# Mutating a nanobody against a DUF736 protein, step by step

The target was a DUF736 domain-containing protein from Acetobacteraceae.

Target sequence: MHLGTFTRTENGFFGQITSFLMADDLAIIPNENRTSENAPDYRVLRGLDDDGTDVGCAWARQGERIGLWLAVMIDDPLFVRPLRVRLMPDRDSADSFRLVWNRPEWRHGPH

Starting nanobody, numbered sequentially along the chain: QVQLVESGGGLVQPGGSLRLSCAASGFFFRFFGMNWVRQPPGKGLEWVSGISDSGNRTVYADSVEGRFTIIRDNDKKMVYLQMTSLKTEDTAVYYCAKDQRPKGSFLLENLEHEGQGTQVTVSS

Modelled complex:
């Protein structure tokens, strides 16, 4: 499920998240306060300017064929669990990225 | 709401200098290219200069290249236009303009200008 298109800039990623219940601008900016190896590489801000609300974080990943992508986590007290999405490169442009979500698989099976 | 507030205009003699300022608010300033456009008396808008979101790339109209310098400060959300060697044909209302898309295209048709502008008058 596509949730929006983002543009990569030298200052991070900017775009919109759009779903049935959400329509908002998101900024994904470098995390200046990394305190450990596992700290997020990016902060996720929601709002209309640089004083936006922190709503999540992201980790940079490197795909063999696709290059850079982000593992993004967005959270809210009203969510049953954090929203986990992927920011994937788009084929149309080196600076175009798409936000993709998949519902987690149901944990049951023959085994 | 996007807000752009221009200042620093005035009356100067040919060969003089001015520095225009633009205070920006209401959008994620660091992600957008910023521009100066101007409207000479009795004429339409013309593009003057543009600067990329990071400030690494600057572009100028041929008529001002070498005389004008565009600068941005992302921490202060400010854009400046340093003008030198001013000519009477530089007389115009100057507007700060945001590109409609991140990174920017530096094309007049893709720019938003919301401010009242600042008057620059170059005369003897």
């Amino acid at each position: 499920m596509h949730l929006g298109t983002f543009t990569r800039t030298e200052n991070g990623f900017f775009g919109q998240i759009t779903s049935f219940l959400m329509a908002d601008d998101l900024a994904i900016i470098p995390n200046e306060n990394r305190t450990s190896e596992n700290a997020p590489d990016y902060r996720v801000l929601r709002g209309l300017d640089d004083d936006g609300t922190d709503v999540g974080c992201a980790w940079a990943r490197q795909g063999e064929r696709i290059g850079l992508w982000l593992a993004v986590m967005i959270d809210d007290p009203l969510f049953v669990r954090p929203l986990r999405v992927r920011l994937m490169p788009d084929r149309d442009s080196a600076d175009s990225f798409r936000l993709v979500w998949n519902r987690p698989e149901w944990r049951h099976g023959p085994h | 709401q996007v807000q752009l507030v221009e200042s620093g205009g005035g009356l100067v003699q040919p060969g003089g200098s001015l520095r225009l300022s633009c205070a920006a608010s209401g959008f994620f300033f660091r992600f957008f290219g910023m521009n100066w456009v101007r409207q000479p008396p009795g004429k339409g808008l013309e593009w003057v200069s543009g600067i990329s979101d990071s400030g690494n790339r600057t572009v100028y109209a041929d008529s001002v290249e070498g005389r004008f310098t565009i600068i941005r400060d992302n921490d202060k959300k400010m854009v400046y236009l340093q003008m030198t060697s001013l000519k009477t044909e530089d007389t115009a209302v100057y507007y700060c303009a945001k590109d409609q898309r991140p990174k920017g295209s530096f094309l007049l048709e893709n720019l938003e200008h919301e401010g009242q502008g600042t008057q620059v008058t170059v005369s003897s």

All structures and binding effects described here were computed, not measured.

## Step 1: Positions 30 and 103

The variant with Arg30→Met in the binder's first binding loop (CDR1) and Lys103→Gly in its third (CDR3) was predicted to be a better binder than the start. Met30 kept the backbone hydrogen bond to target Asn11 and traded a salt bridge with target Asp50 for nonpolar contact with target Ile29. Gly103 only grazed target Thr9, giving up lysine's packing and its salt bridge to target Asp95.

Exposed salt bridges compete with water, so these may have been worth little. Neither mutation was tested alone, and both were carried forward.

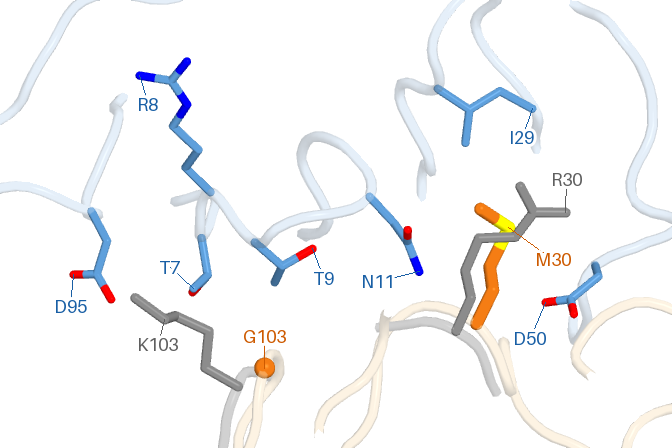
Arg30→Met and Lys103→Gly near target Thr9, Asn11, Ile29, Asp50 and Asp95, with old side chains gray, new ones orange and target residues blue. Only one of the repeated predictions is pictured each time, with dashes for its possible hydrogen bonds; the discussion ignores those that don't recur across predictions.

## Step 2: Position 56

Asn56→Arg, in CDR2, left the modelled binder about as sticky as the best design so far. Asparagine had only brushed target Glu10, while arginine lay against it. Despite their opposite charges, no salt bridge appeared, and Asn56 stayed.

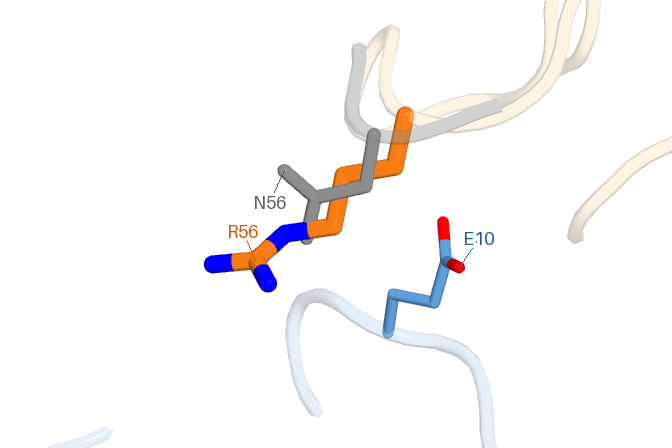
Asn56→Arg beside target Glu10.

## Step 3: Positions 26, 29, 52 and 56

Gly26→Ala and Phe29→Tyr in CDR1, with Ser52→Pro and Asn56→Ser in CDR2, sharply lowered predicted affinity. Binder Gly26 had skimmed target Leu48, and the backbone of binder Phe29 had hydrogen-bonded to target Asp50. The variant could not be placed reliably, so contacts could not identify the cause.

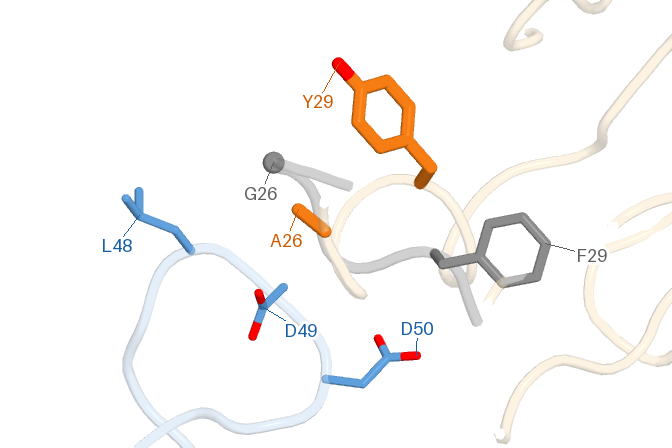
Gly26→Ala and Phe29→Tyr laid onto the earlier pose, near target Leu48, Asp49 and Asp50.

## Step 4: Position 55

With Gly55→Tyr in CDR2, the computed interaction was far weaker than that of the best design so far. Gly55 had made no lasting target contact, yet the variant had no convincing binding position. Glycine allows backbone angles that other residues resist, so the loop may have needed it to turn.

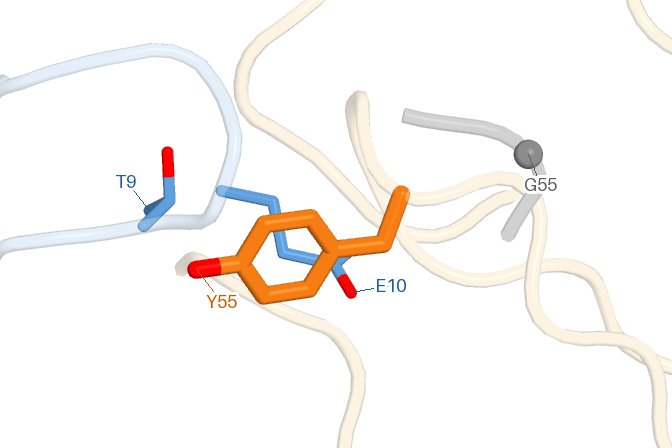
Gly55→Tyr superimposed on the earlier pose, near target Thr9 and Glu10.

## Step 5: Position 28

Once the binder acquired Phe28→Arg in CDR1, the complex was expected to be less stable. Phenylalanine had nestled against target Phe14, Ala27 and the loop from Gly47 to Asp50. Arginine reached much the same patch and added hydrogen bonds to the target backbone at Arg46, Gly47 and Asp49, but binder Phe27 lost its backbone bond to target Leu48. This partly nonpolar site probably suited a ring better than a charge.

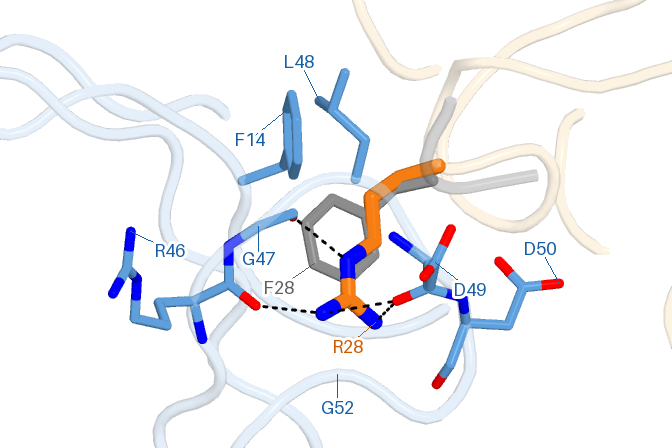
Phe28→Arg near target Phe14 and residues Arg46 to Asp50.

## Step 6: Positions 30 and 103

With Met30→Arg and Gly103→Leu, the interface was predicted to bind worse. Arg30 regained its salt bridge to target Asp50 but lost target Ile29, while Leu103 leaned on target Thr7, Thr9 and Asp95. These contacts resembled those of the starting design, though either mutation could have caused the decline.

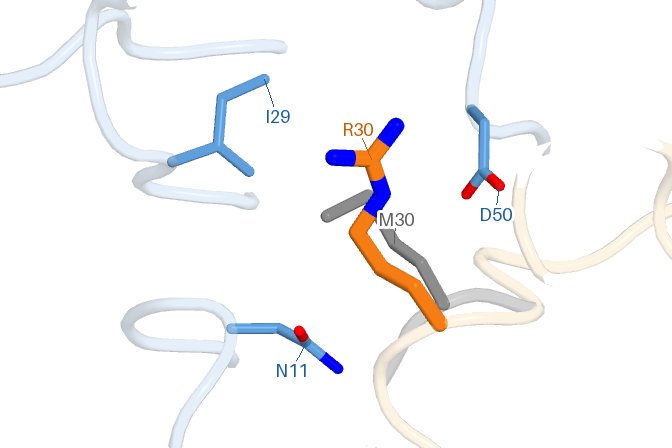
Met30→Arg among target Asn11, Ile29 and Asp50.

## Step 7: Position 54

The Ser54→Gly variant was a better predicted binder than the best design so far. Serine had touched and hydrogen-bonded to target Glu10. Glycine bonded to it through the backbone instead, as binder Gly55 now did too, and binder Asn56 settled against it. Removing the side chain may have let CDR2 wrap more closely around the glutamate. Gly54 was carried forward.

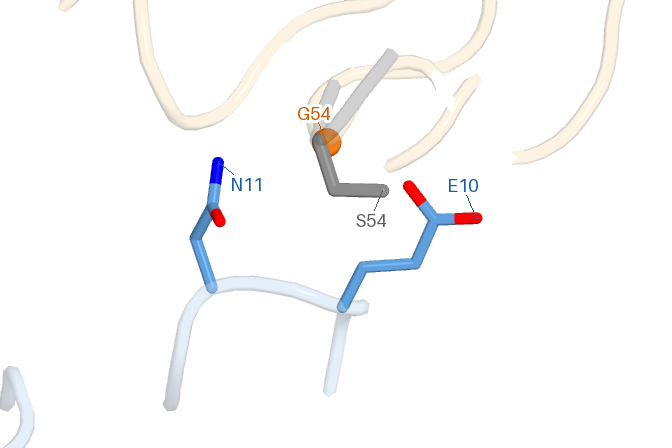
Ser54→Gly beside target Glu10 and Asn11.

## Step 8: Position 53

Asp53→Leu in CDR2 made the modelled binder far less sticky. Aspartate had hydrogen-bonded to target Thr9 and Asn11, despite lying near the like charge of target Glu10. Leucine merely rested against Thr9 and Glu10, and binder Gly55 and Asn56 lost their hold on Glu10. The lost hydrogen bonds apparently outweighed both the relief from repulsion and a new contact between binder Pro102 and target Phe14.

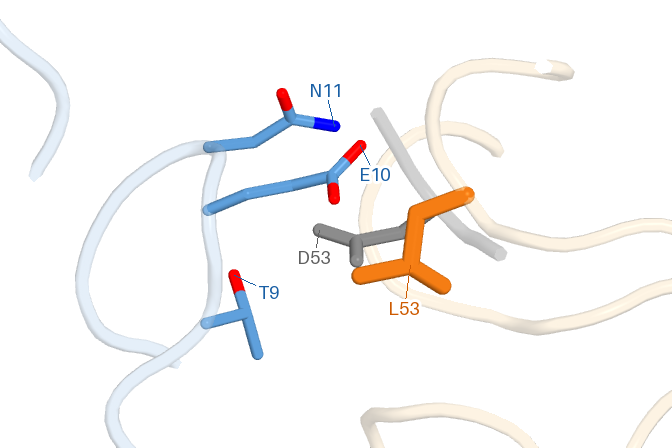
Asp53→Leu beside target Thr9, Glu10 and Asn11.

## Step 9: Position 56

Asn56→Ser roughly preserved predicted affinity. Serine replaced asparagine's packing against target Glu10 with side-chain and backbone hydrogen bonds, while binder Gly55 lost its own bond to that residue. Gain and loss may have cancelled, and the mutation was not kept.

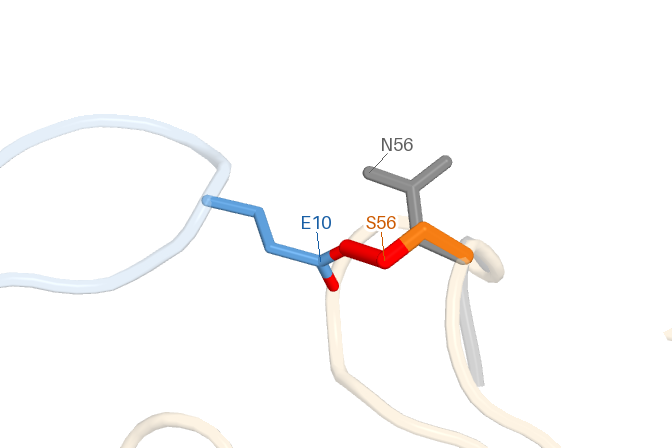
Asn56→Ser next to target Glu10.

## Step 10: Positions 28, 53, 54 and 102

With Phe28→Asp, Asp53→Phe, Gly54→Lys and Pro102→Ser, spread over all three CDRs, the computed interaction lost much of its strength. No dependable complex emerged. The mutations removed a ring from beside target Phe14, a hydrogen-bonding partner from target Thr9, a glycine from target Glu10 and a proline from target Thr7. Their effects could not be separated.

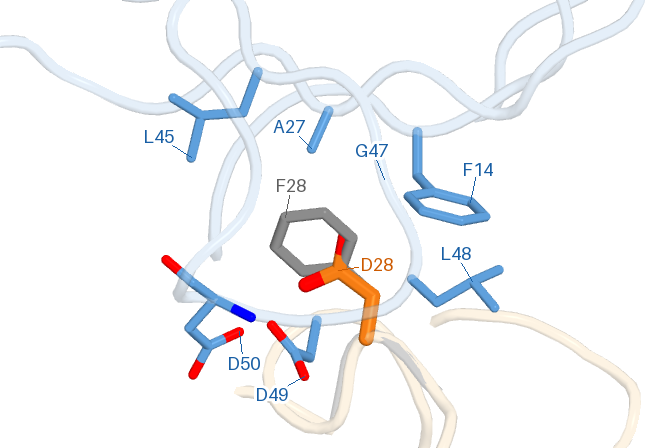
Phe28→Asp laid onto the earlier pose, near target Phe14, Ala27, Asp49 and Asp50.

## Step 11: Positions 56, 100, 107 and 112

Adding Asn56→Arg together with Gln100→Thr, Leu107→Glu and Glu112→Gln in CDR3 gave a more stable predicted complex. Arg56 kept the contact with target Glu10 and added a backbone hydrogen bond to it. Elsewhere, the backbone of binder Phe29 bonded to target Asp50, and binder Pro102 reached target Phe14.

The mutated CDR3 positions made no consistent target contact before or after, so any effect was probably indirect. Arg56 alone had made little difference in step 2, when Ser54 was still present, and could not simply take the credit. All four mutations were carried forward.

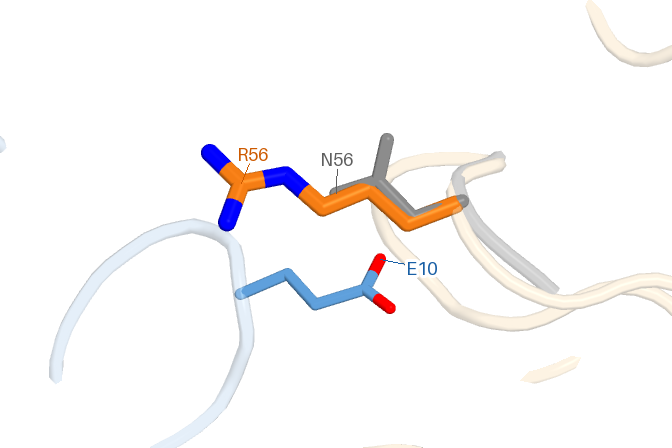
Asn56→Arg alongside target Glu10.

## Step 12: Positions 31, 52, 54 and 56

With Phe31→Ile in CDR1 and Ser52→Thr, Gly54→His and Arg56→Ile in CDR2, the interface was predicted to bind far worse. Phe31 had covered a broad target patch including Gly12, Phe13, Phe14, Ala27 and Ile29, and the other replaced residues had all hydrogen-bonded to target Glu10. The variant's placement was uncertain, and disturbing either region could have been responsible.

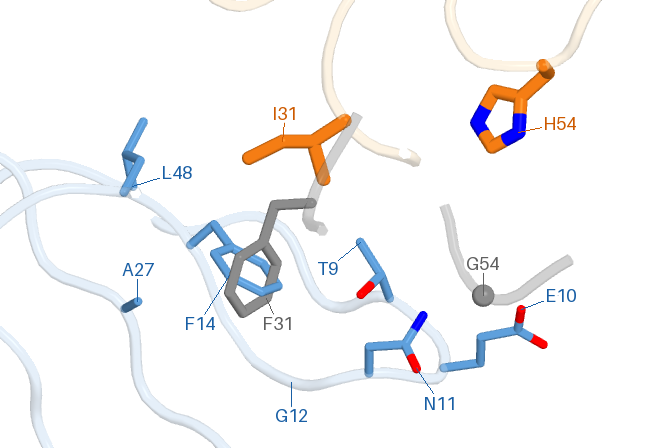
Phe31→Ile and Gly54→His near target Glu10, Asn11, Phe14 and Ala27.

## Step 13: Positions 54 and 56

Restoring starting residues through Gly54→Ser and Arg56→Asn gave a worse predicted binder than the best design so far. Ser54 hydrogen-bonded to target Glu10, but Asn56 scarcely reached it. Binder Ser52 and Gly55 lost their bonds to Glu10, and binder Asp53 lost its bond to the backbone of target Asn11. This suggested that the loop's contacts depended on one another.

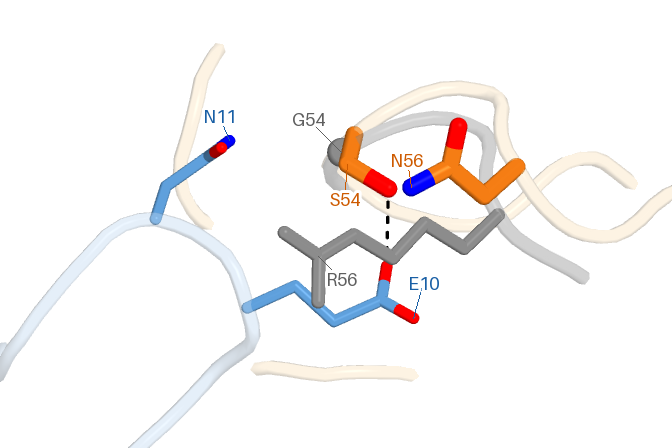
Gly54→Ser and Arg56→Asn beside target Glu10 and Asn11.

## Step 14: Position 102

Pro102→Phe in CDR3 rendered the binder much less sticky in the prediction. Phenylalanine met target Thr7 and Phe14 just as proline had, but backbone hydrogen bonds vanished between binder Phe29 and target Asp50, and between binder Arg56 and target Glu10. The larger ring, or the loss of proline's stiffness, may have shifted how the binder sat.

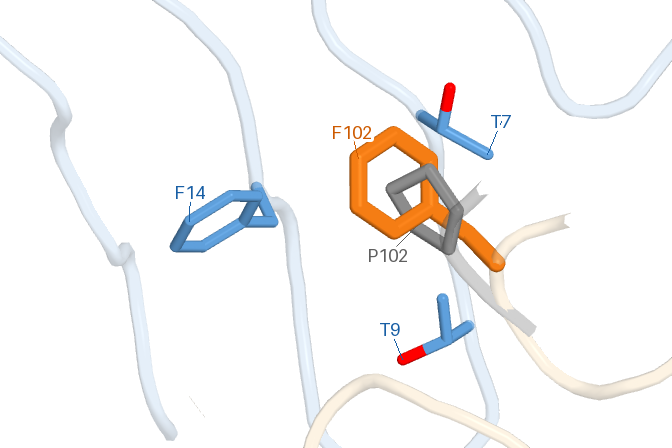
Pro102→Phe near target Thr7, Thr9 and Phe14.

## Step 15: Position 54

Gly54→Ser alone lowered predicted affinity. Serine again contacted target Glu10, with a side-chain hydrogen bond replacing the backbone one. Farther away, binder Phe27 lost its bond to target Leu48, and binder Phe28 and Phe29 lost contacts with target Asp50. Together with step 7, this favored glycine over serine in two sequence backgrounds.

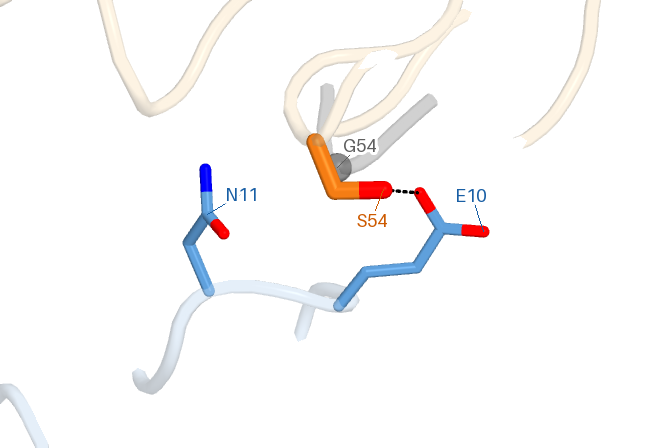
Gly54→Ser next to target Glu10 and Asn11.

## Step 16: Positions 52 and 57

With Ser52→Gly and Arg57→Gly in CDR2, the computed interaction weakened greatly. Ser52's hydrogen bond and Arg57's faint contact with target Glu10 disappeared, as did the backbone bonds to it from binder Gly55 and Arg56. New salt bridges, from binder Arg56 to target Glu10 and binder Lys77 to target Asp50, did not compensate. The extra glycines may have left the loop too floppy.

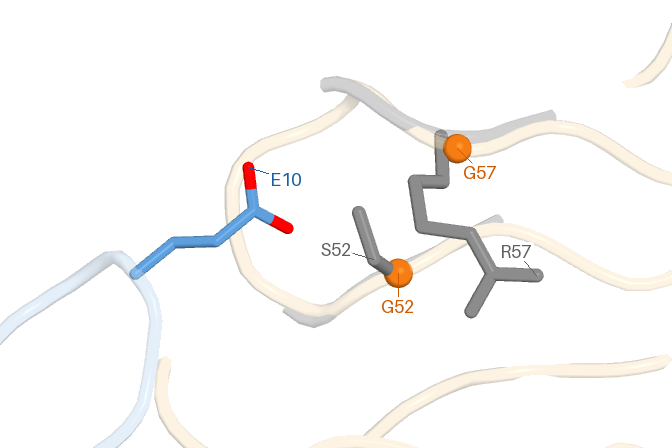
Ser52→Gly and Arg57→Gly near target Glu10.

## Step 17: Positions 28, 29, 54 and 55

With Phe28→Ile, Phe29→Leu, Gly54→Ala and Gly55→Ile, the complex was expected to be far less stable. No trustworthy arrangement was available to explain why. Plausible causes included losing the Phe28 ring beside target Phe14 and adding side chains where the binder's glycines had bonded to target Glu10.

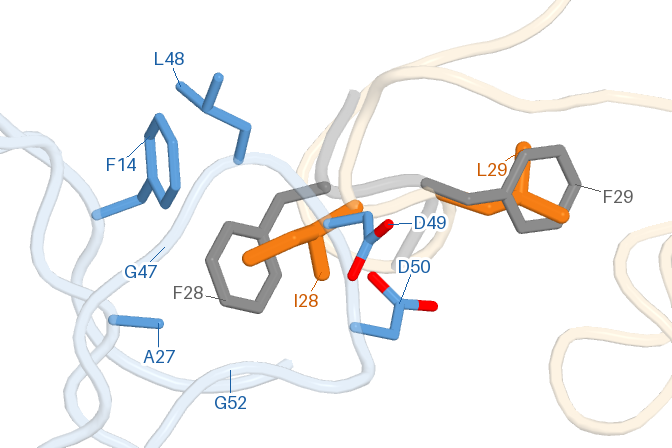
Phe28→Ile and Phe29→Leu overlaid on the earlier pose, near target Phe14, Ala27, Leu48 and Asp50.

## Step 18: Position 53

The Asp53→Ser interface was predicted to bind far worse. Aspartate had bonded to target Thr9 and Asn11 and to the target backbone at Glu10 and Asn11, whereas the serine variant found no clear seat. Since leucine had also fared badly, the site probably needed the reach and hydrogen-bond acceptors of aspartate's carboxylate.

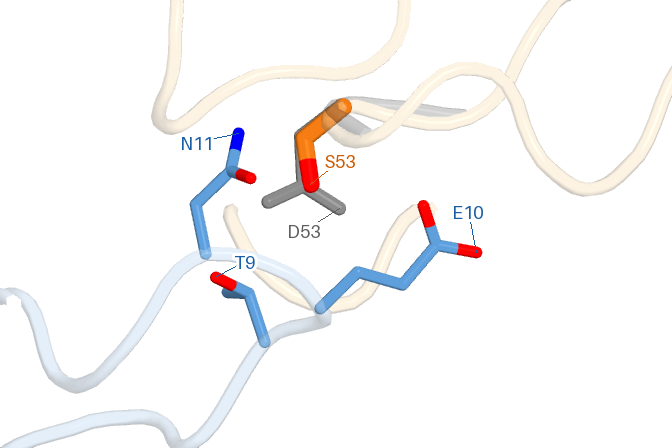
Asp53→Ser laid onto the earlier pose, beside target Thr9, Glu10 and Asn11.

## Step 19: Positions 31, 55, 102 and 103

The variant with Phe31→Val, Gly55→Ile, Pro102→Gln and Gly103→Ile was a far worse predicted binder than the best design so far. It replaced the Phe31 and Pro102 rings that had met target Phe14, and added bulk near target Glu10 and Thr9. Its position on the target was unresolved, and no single mutation could be blamed.

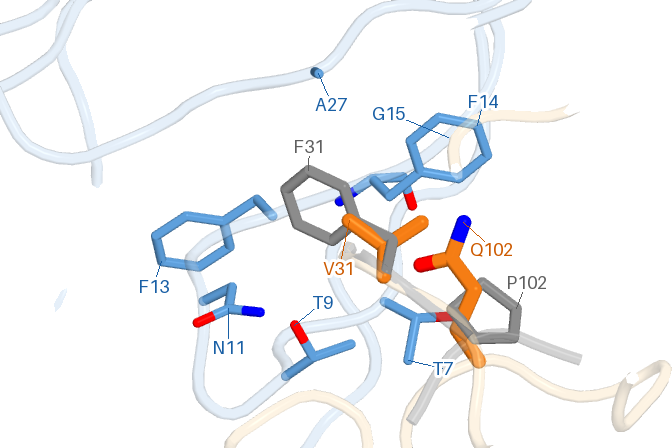
Phe31→Val and Pro102→Gln superimposed on the earlier pose, near target Thr7, Thr9, Phe14 and Ala27.

## The best design

The best design came from step 11 and carried Arg30→Met, Ser54→Gly, Asn56→Arg, Gln100→Thr, Lys103→Gly, Leu107→Glu and Glu112→Gln. It was predicted to bind far better than the start, with moderate confidence in its modelled interface.

Final sequence: QVQLVESGGGLVQPGGSLRLSCAASGFFFMFFGMNWVRQPPGKGLEWVSGISDGGRRTVYADSVEGRFTIIRDNDKKMVYLQMTSLKTEDTAVYYCAKDTRPGGSFELENLQHEGQGTQVTVSS

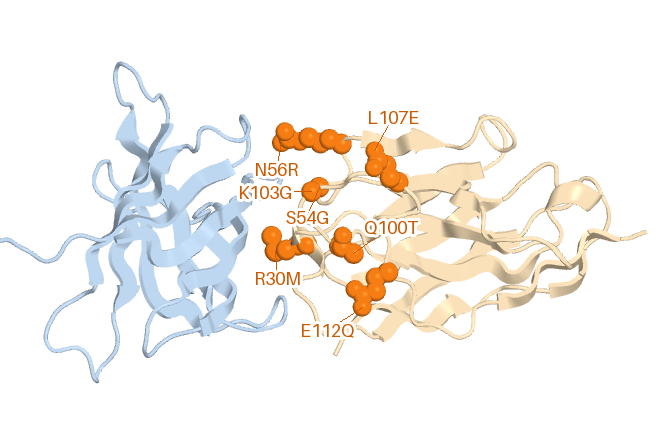
The final complex, with the target pale blue, the binder pale orange and side chains that differ from the start as orange spheres.

## What this target wants from a binder

The predictions favored aromatic rings at binder positions 28 and 31, covering target Phe14 and Ala27, although Phe31 was only ever changed alongside other residues. Around them, the CDR1 backbone bonded to target Asn11, Leu48 and Asp50.

For the target loop from Thr9 to Asn11, they favored a compact, hydrogen-bonding CDR2: aspartate at 53, glycines at 54 and 55, and probably serine at 52. Position 56 tolerated asparagine, serine or arginine. Proline was preferred to phenylalanine at binder position 102, and Met30 and Gly103 were favored as a pair.

The predictions argued against charge at binder position 28, side chains at 54 or 55, replacing Asp53, and stripping 52 and 57 to glycine together. Extra salt bridges were no reliable gain, especially when backbone hydrogen bonds were lost along the way.